The target is a Rieske domain-containing protein from Bacteroidota, possibly a single domain of it, and the starting binder is a 112-residue nanobody.

Target sequence: MKWIAINKNELKDMPIQILVVEGKKICLVHYNDEYFATSAKCPHAGADISQGWCESGYLVCPFHRYKYNLETGRGVAGQGDYIEKYSVKENENQLLIGLTESWWKRILGFII

Starting design: EVQLVESGGGLVQAGGSLRLSCVASGITLSGKNLAWYRQPPGNERDWVATIIGSDGRPADSVKGRFTVSRDNAKNTLYLQMNSLEPEDTATYYCWDNTDKIWGQGTLVTVSS

Computed backbone of the complex, before any changes:
């Protein structure tokens, strides 16, 4: 796992925003004084999930109201789906977003 | 210049009602995904309600007490707050989730 540091001063003051981390679009969520990171696309229909909202510990897609648990990425019962989630650590000045090395190594190896 | 300006906040006794307004200038609210957030003293902003089209969805903590609506002809978002409780004390913010724009905020204080 590769940890990428983001300076908190560079974050916008908003509940949900898109970050580009090592060329990958990440949905960063600020909910209940914690940060969570998911893929930028809703797994159901590919909508921009940053246009949604958070309720009761779930990230809600605006298009079809699909819900994904912020801590696990699992869809609510009956959805049968999952949004990709990235590990987040924070200290006073930074967020650290965890990316799996094997994924982007395969991408980089393809380009070269 | 694009602005969202809230009004209708103030001091109210528990059990009372207030109606908040958010008037936009420099943009049109029609077709936008809009929301209300609130920031209790010393805390982070919390989601209150979202409206997409005419479909309003309140947070569980305010369901049955708060109603979000819009008047596209007046370029205005509303929050009707009934049965107010001291824990509803907060600065209330209008949020255009489509354009990622915050309002200035309006203070609501609920006394017991």
């Amino acid at each position: 796992m590769k940890w990428i540091a983001i300076n908190k001063n560079e974050l916008k003051d908003m509940p949900i925003q898109i970050l580009v981390v090592e060329g990958k679009k990440i949905c960063l969520v600020h909910y209940n004084d914690e940060y969570f990171a998911t893929s930028a696309k809703c797994p159901h229909a590919g909508a921009d999930i940053s246009q949604g909202w958070c309720e009761s510990g779930y990230l809600v897609c605006p298009f079809h109201r699909y819900k994904y648990n912020l801590e696990t990425g699992r869809g609510v019962a009956g959805q049968g789906d999952y949004i990709e989630k990235y590990s987040v650590k924070e200290n006073e000045n930074q967020l650290l977003i965890g990316l799996t090395e094997s994924w982007w190594k395969r991408i980089l190896g393809f380009i070269i | 210049e694009v602005q969202l300006v809230e009004s209708g906040g103030g001091l109210v006794q528990a059990g009372g009602s207030l109606r908040l307004s958010c008037v936009a200038s420099g943009i049109t609210l029609s077709g936008k995904n809009l929301a209300w957030y609130r920031q209790p003293p010393g805390n982070e902003r919390d989601w209150v309600a979202t409206i997409i089209g005419s479909d309003g969805r309140p947070a569980d903590s305010v369901k049955g007490r708060f109603t979000v609506s819009r008047d596209n002809a007046k370029n205005t978002l509303y929050l009707q707050m009934n049965s107010l409780e001291p824990e509803d004390t907060a600065t209330y913010y209008c949020w255009d989730n489509t354009d990622k724009i915050w309002g200035q905020g309006t203070l609501v204080t609920v006394s017991s």

Residues are numbered sequentially along each chain, not by an antibody scheme. All structures and binding effects described here are computed, not measured.

The binder's framework and CDR3 meet one target loop: Tyr37, Trp95, Lys100 and Trp102 lie against target Met14 or Pro15, and Arg45 pairs with target Asp13. Binder Asn97 hydrogen-bonds to the backbone of target Gln51 and Gly52. Framework Trp47 and CDR2 cover target Trp53, beside salt bridges from binder Asp55 and Arg57 to target Arg65 and Glu55, respectively.

## Design 1: position 98

Model output for Thr98Tyr in CDR3 is severely impaired binding. The threonine only grazes target Gln51, and the variant has no reliable pose. A large ring may fit poorly here, though so light a contact does not explain the loss.

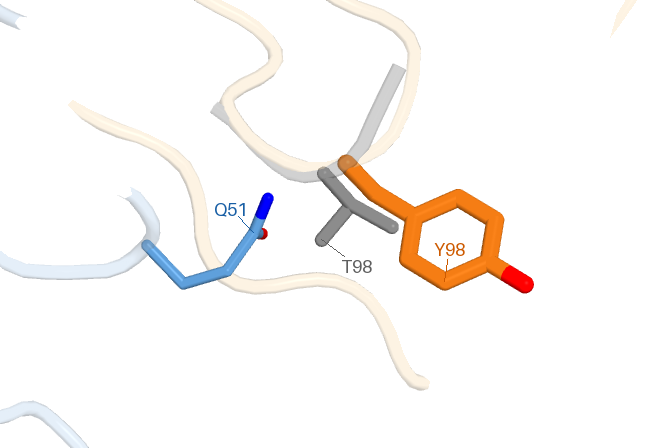
Thr98Tyr overlaid on the earlier pose near target Gln51, with the old side chain gray, the new one orange and target residues blue. These views use one predicted model apiece and draw its polar contacts as dashes; the text follows the consensus of the predictions, so the two can differ.

## Design 2: positions 57 and 98

Against the running best, Arg57Lys with Thr98Ile is predicted to lower affinity sharply. Binder Arg57 rests on target Trp53 and pairs with target Glu55. Lysine keeps the charge but lacks the flat guanidinium group, while isoleucine removes the hydroxyl near target Gln51. No dependable pose emerges, and either change could be responsible.

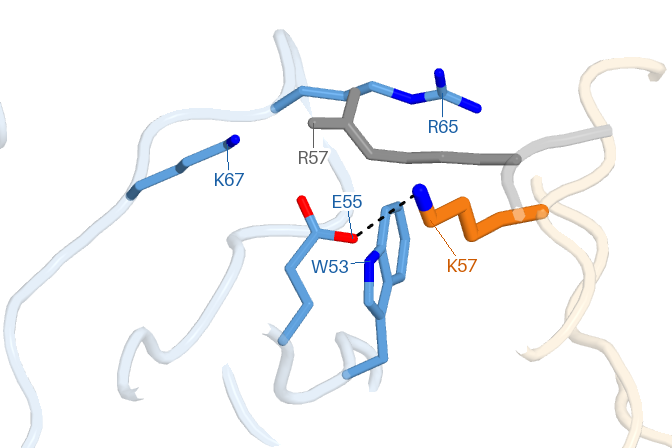
Arg57Lys with target Trp53, Glu55, Arg65 and Lys67.

## Design 3: positions 98 and 100

With Thr98Ile and Lys100Ile, the binder is expected to grip far worse. Binder Lys100 lies against target Met14 and bonds to the backbone of target Ser50, whereas the variant cannot be placed with confidence. Every replacement of Thr98 so far accompanies a large loss, but Lys100Ile may also contribute.

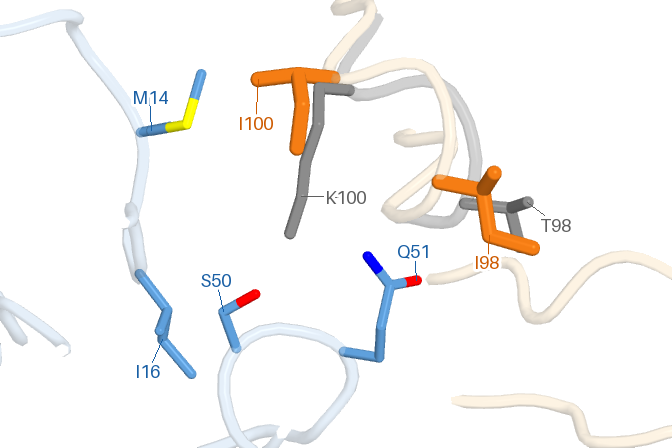
Thr98Ile and Lys100Ile overlaid on the earlier pose, with target Met14, Ile16, Ser50 and Gln51.

## Design 4: position 95

For Trp95Asp in CDR3, the model gives greatly weakened binding. The tryptophan covers target Met14 and Pro15, and aspartate leaves no trustworthy pose. Burying a charge against these nonpolar residues is probably costly.

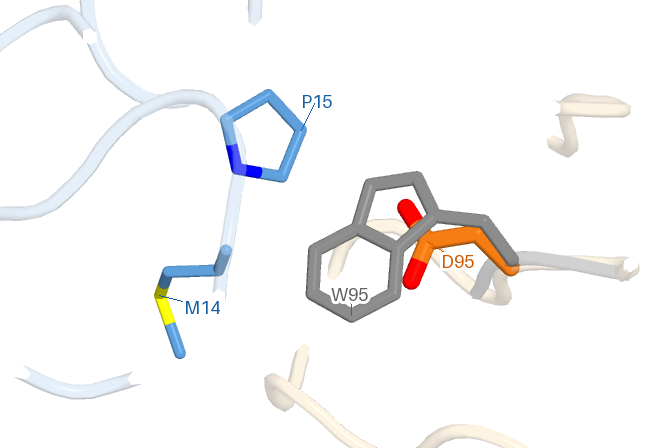
Trp95Asp overlaid on the earlier pose, with target Met14 and Pro15.

## Design 5: position 58

Relative to the running best, Pro58Ala in CDR2 raises predicted affinity. Neither residue touches the target consistently. Neighbouring Arg57 loses its salt bridge to target Glu55 but also its unfavourable closeness to target Lys67. Removing proline may let the loop relax, although the contacts do not settle the cause. This design becomes the running best.

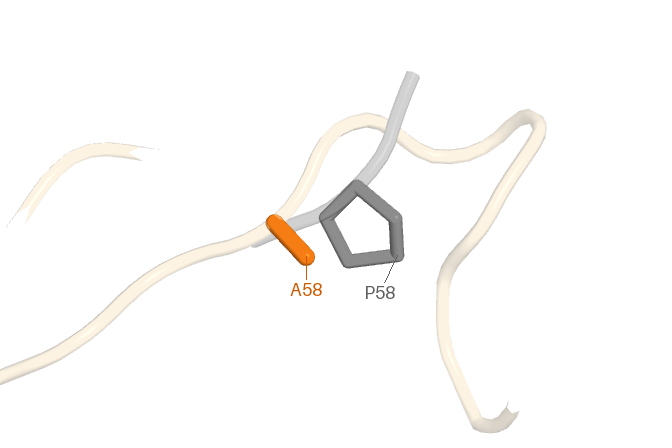
Pro58Ala, with no target residue near enough to draw.

## Design 6: position 59

With Ala59Glu, the modelled grip is worse. The alanine brushes target Glu55, while the glutamate finds no stable partner, perhaps because the two acids repel. Binder Asp60 loses its packing and backbone hydrogen bond with target Glu55. Binder Arg57 regains its salt bridge, along with its closeness to target Lys67, but the running best stands.

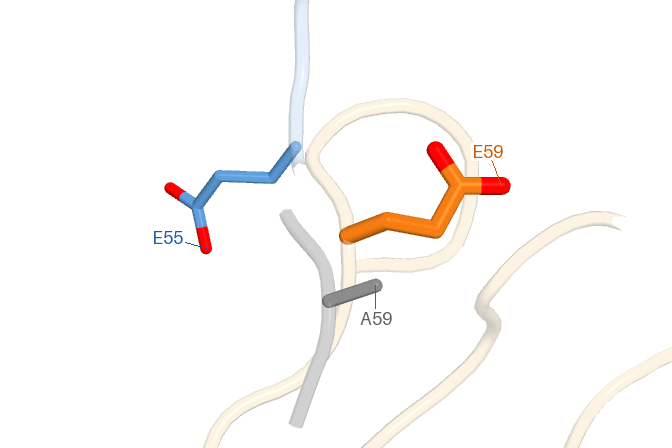
Ala59Glu with target Glu55.

## Design 7: positions 33 and 95

Model output for Asn33Asp with Trp95His is much poorer binding. In the running best, CDR1 Asn33 hydrogen-bonds to the backbone and side chain of target Gln51, and binder Trp95 touches target Met14. The variant, whose pose is uncertain, loses an amide donor and has a smaller, more polar ring; these effects cannot be separated here.

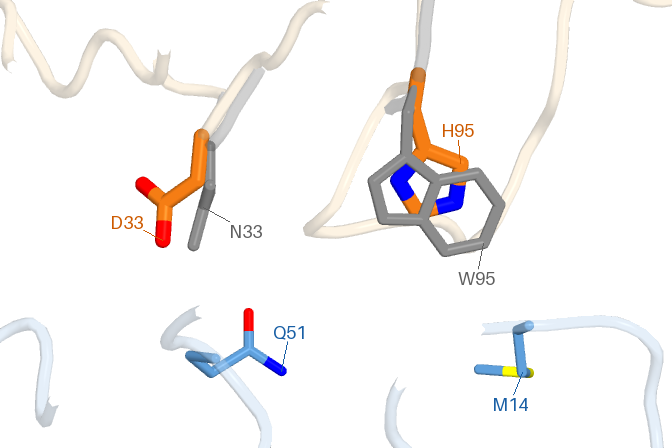
Asn33Asp and Trp95His overlaid on the earlier pose, with target Met14 and Gln51.

## Design 8: positions 52 and 95

Measured against the running best in the model, Ile52Trp with Trp95Leu raises affinity. Binder Ile52 scarcely reaches target Pro62, whereas tryptophan spreads across target Gln51, Pro62 and Phe63. Leucine keeps the contact with target Met14, suggesting that position 95 needs nonpolar character more than a ring. Binder Arg57 and Asn97 also regain bonds to target Glu55 and Gly52, respectively. Neither substitution can be credited alone, and both are carried forward.

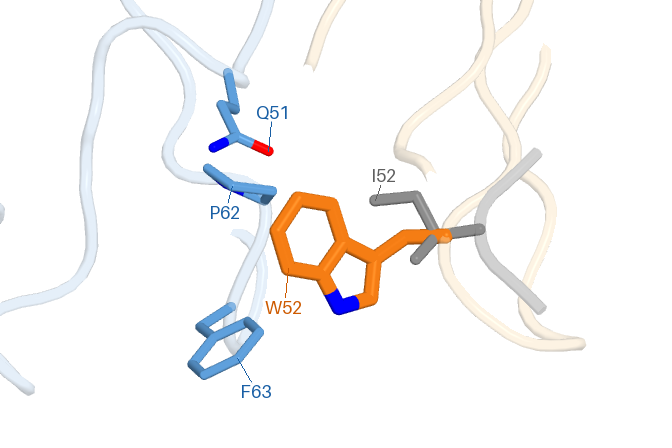
Ile52Trp with target Gln51, Pro62 and Phe63.

## Design 9: position 50

With Thr50Trp in CDR2, the binder is predicted to grip about the same. Tryptophan keeps threonine's contact with target Trp53 and adds target Pro62. However, binder Asn97 and Thr98 lose contacts around target Gln51 and Gly52, which may cancel the gain. Thr50 is retained.

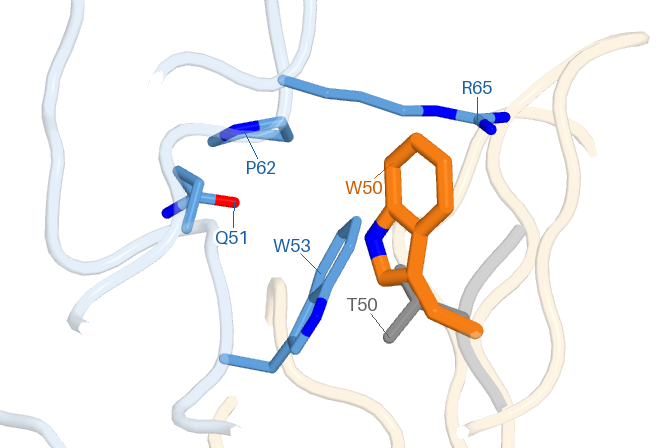
Thr50Trp with target Gln51, Trp53, Pro62 and Arg65.

## Design 10: positions 59 and 97

For Ala59His with Asn97Phe, computed binding is heavily impaired. Histidine makes no lasting contact, and binder Asp60 loses its bond to target Glu55. Phenylalanine trades asparagine's hydrogen bonds to target Gln51 and Gly52 for packing against target Met14 and Pro15. The lost polar contacts plausibly matter, but either substitution could be the cause.

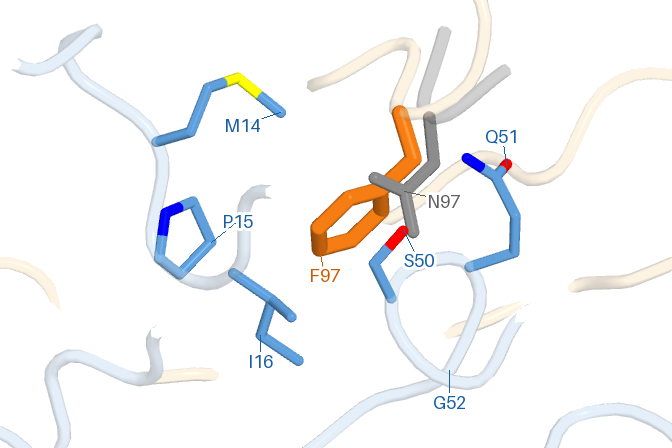
Asn97Phe with target Met14, Pro15, Ile16, Ser50, Gln51 and Gly52.

## Design 11: positions 55 and 97

With the running best as the baseline, Asp55Glu with Asn97Ser lowers predicted affinity steeply. Glutamate lengthens the binder side chain that pairs with target Arg65, and serine may be too short to reach the backbone of target Gln51 and Gly52. Without a credible pose, both explanations remain conjecture.

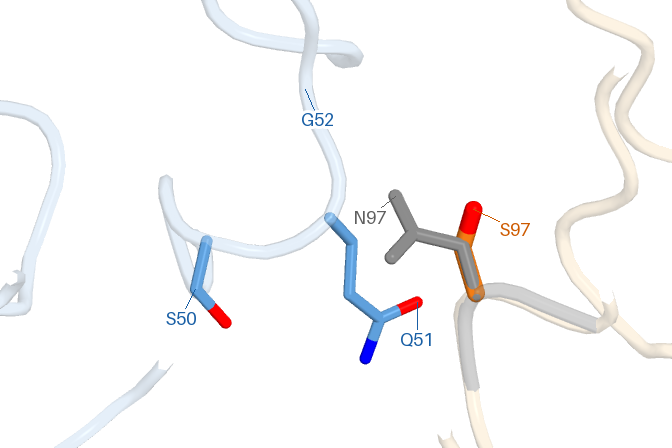
Asn97Ser overlaid on the earlier pose, with target Ser50, Gln51 and Gly52.

## Design 12: position 56

With Gly56Ser in CDR2, the expected grip is about the same. Glycine skims target Arg65 and serine has no regular contact, so the position seems peripheral. Binder Trp52 exchanges target Gln51 for Trp53 without evident benefit, and Gly56 stays.

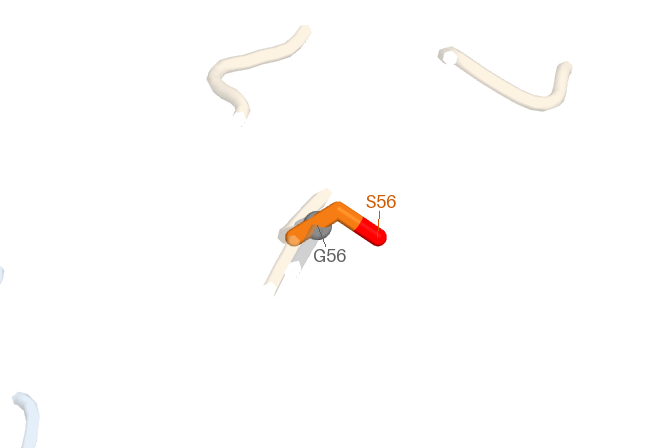
Gly56Ser, with no target residue within drawing range.

## Design 13: position 57

Model output for Arg57Tyr is improved binding. The arginine pairs with target Glu55 but sits near the positive charges of target Arg65 and Lys67. Tyrosine still lies on target Trp53, and now packs against and hydrogen-bonds to target Arg65. Turning repulsion into contact appears to outweigh losing the salt bridges of both binder Arg57 and Asp55. The substitution is kept.

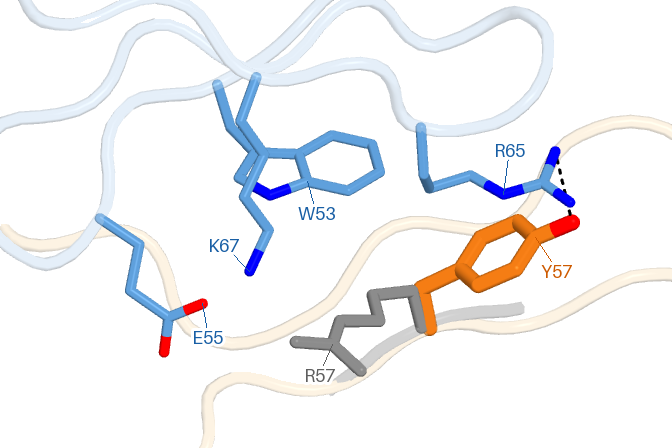
Arg57Tyr with target Trp53, Glu55, Arg65 and Lys67.

## Design 14: position 97

Compared with the running best, Asn97His is predicted to raise affinity. Histidine keeps the packing on target Gln51, adds target Met14, and bonds to the backbone of target Ser50 in place of Gln51. Binder Leu95 gains target Pro15, while binder Lys100 gives up target Ser50 and reaches Lys12. Unlike phenylalanine, this ring can both pack and hydrogen-bond, which may explain its fit. It joins the running best.

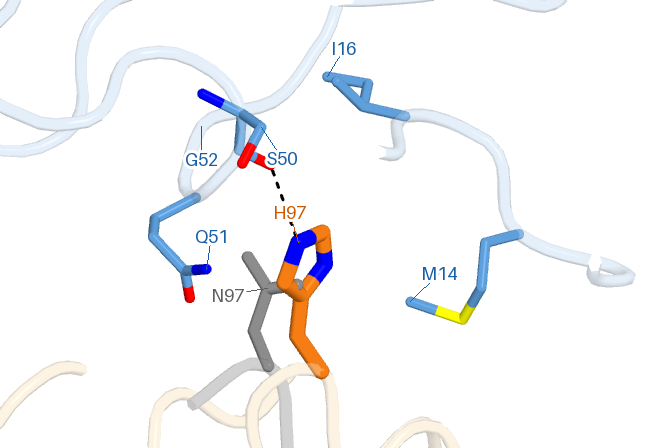
Asn97His with target Met14, Ile16, Ser50, Gln51 and Gly52.

## Design 15: positions 33 and 50

With Asn33Ser and Thr50Ile, the binder's modelled grip is far worse. Serine preserves the bond to the backbone of target Gln51, and isoleucine still touches target Trp53. Binder His97 loses target Met14 while Thr98 gains a bond to target Gln51, changes too modest to explain the drop.

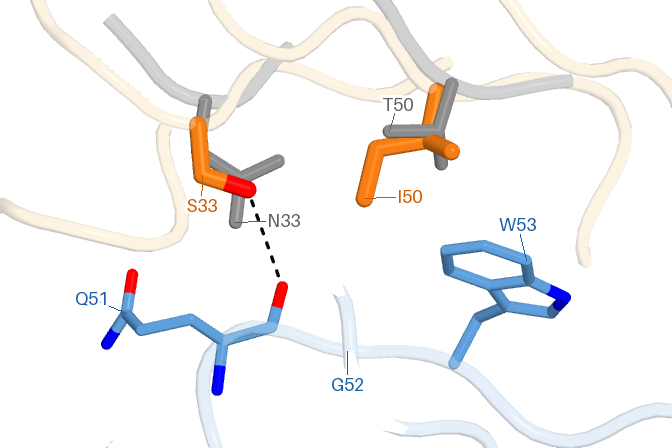
Asn33Ser and Thr50Ile with target Gln51, Gly52 and Trp53.

## Design 16: position 33

For Asn33Asp alone, the model returns drastically impaired binding and no secure pose. Asparagine bonds to the backbone of target Gln51, probably as a donor, a role that charged aspartate cannot fill. This substitution might therefore have been enough to cause the loss in design 7.

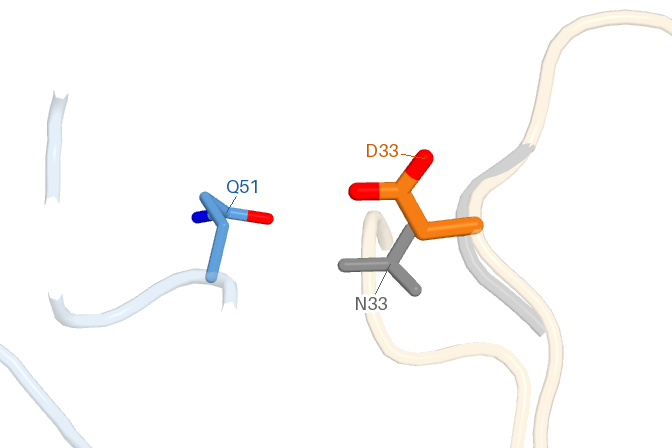
Asn33Asp overlaid on the earlier pose, with target Gln51.

## What the predictions favour

The best overall is design 14, which carries Ile52Trp, Arg57Tyr, Pro58Ala, Trp95Leu and Asn97His. It has a confidently modelled interface and is predicted to bind far better than the starting design.

Final design: EVQLVESGGGLVQAGGSLRLSCVASGITLSGKNLAWYRQPPGNERDWVATIWGSDGYAADSVKGRFTVSRDNAKNTLYLQMNSLEPEDTATYYCLDHTDKIWGQGTLVTVSS

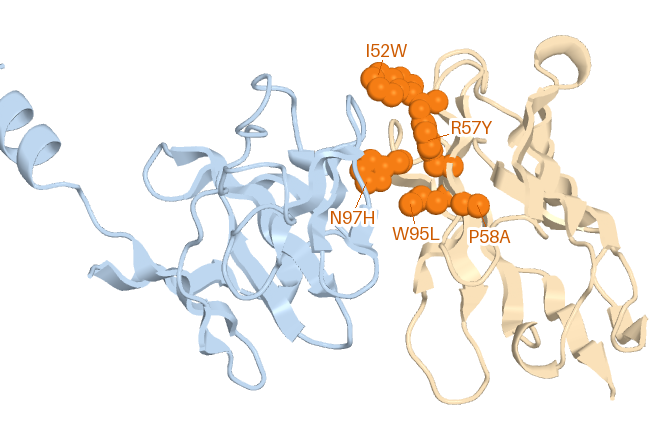
The final complex, with the target pale blue, the binder pale orange and the substituted side chains as orange spheres.

Against target Met14 and Pro15, the predictions favour nonpolar packing from binder Leu95, supported by Tyr37, Lys100 and Trp102, with Arg45 paired to target Asp13. Around target Ser50 and Gln51, they favour neutral side chains that hydrogen-bond to the backbone: asparagine at binder position 33 and histidine at 97. Across target Trp53, Pro62, Phe63 and Arg65, they favour aromatic surface from binder Trp47, Trp52 and Tyr57, with alanine preferred to proline at 58.

Added bulk at binder position 50 and serine at 56 bring no predicted benefit. The changes to avoid are aspartate at 33 or 95, glutamate at 59, tyrosine at 98 and, less certainly, isoleucine at 98.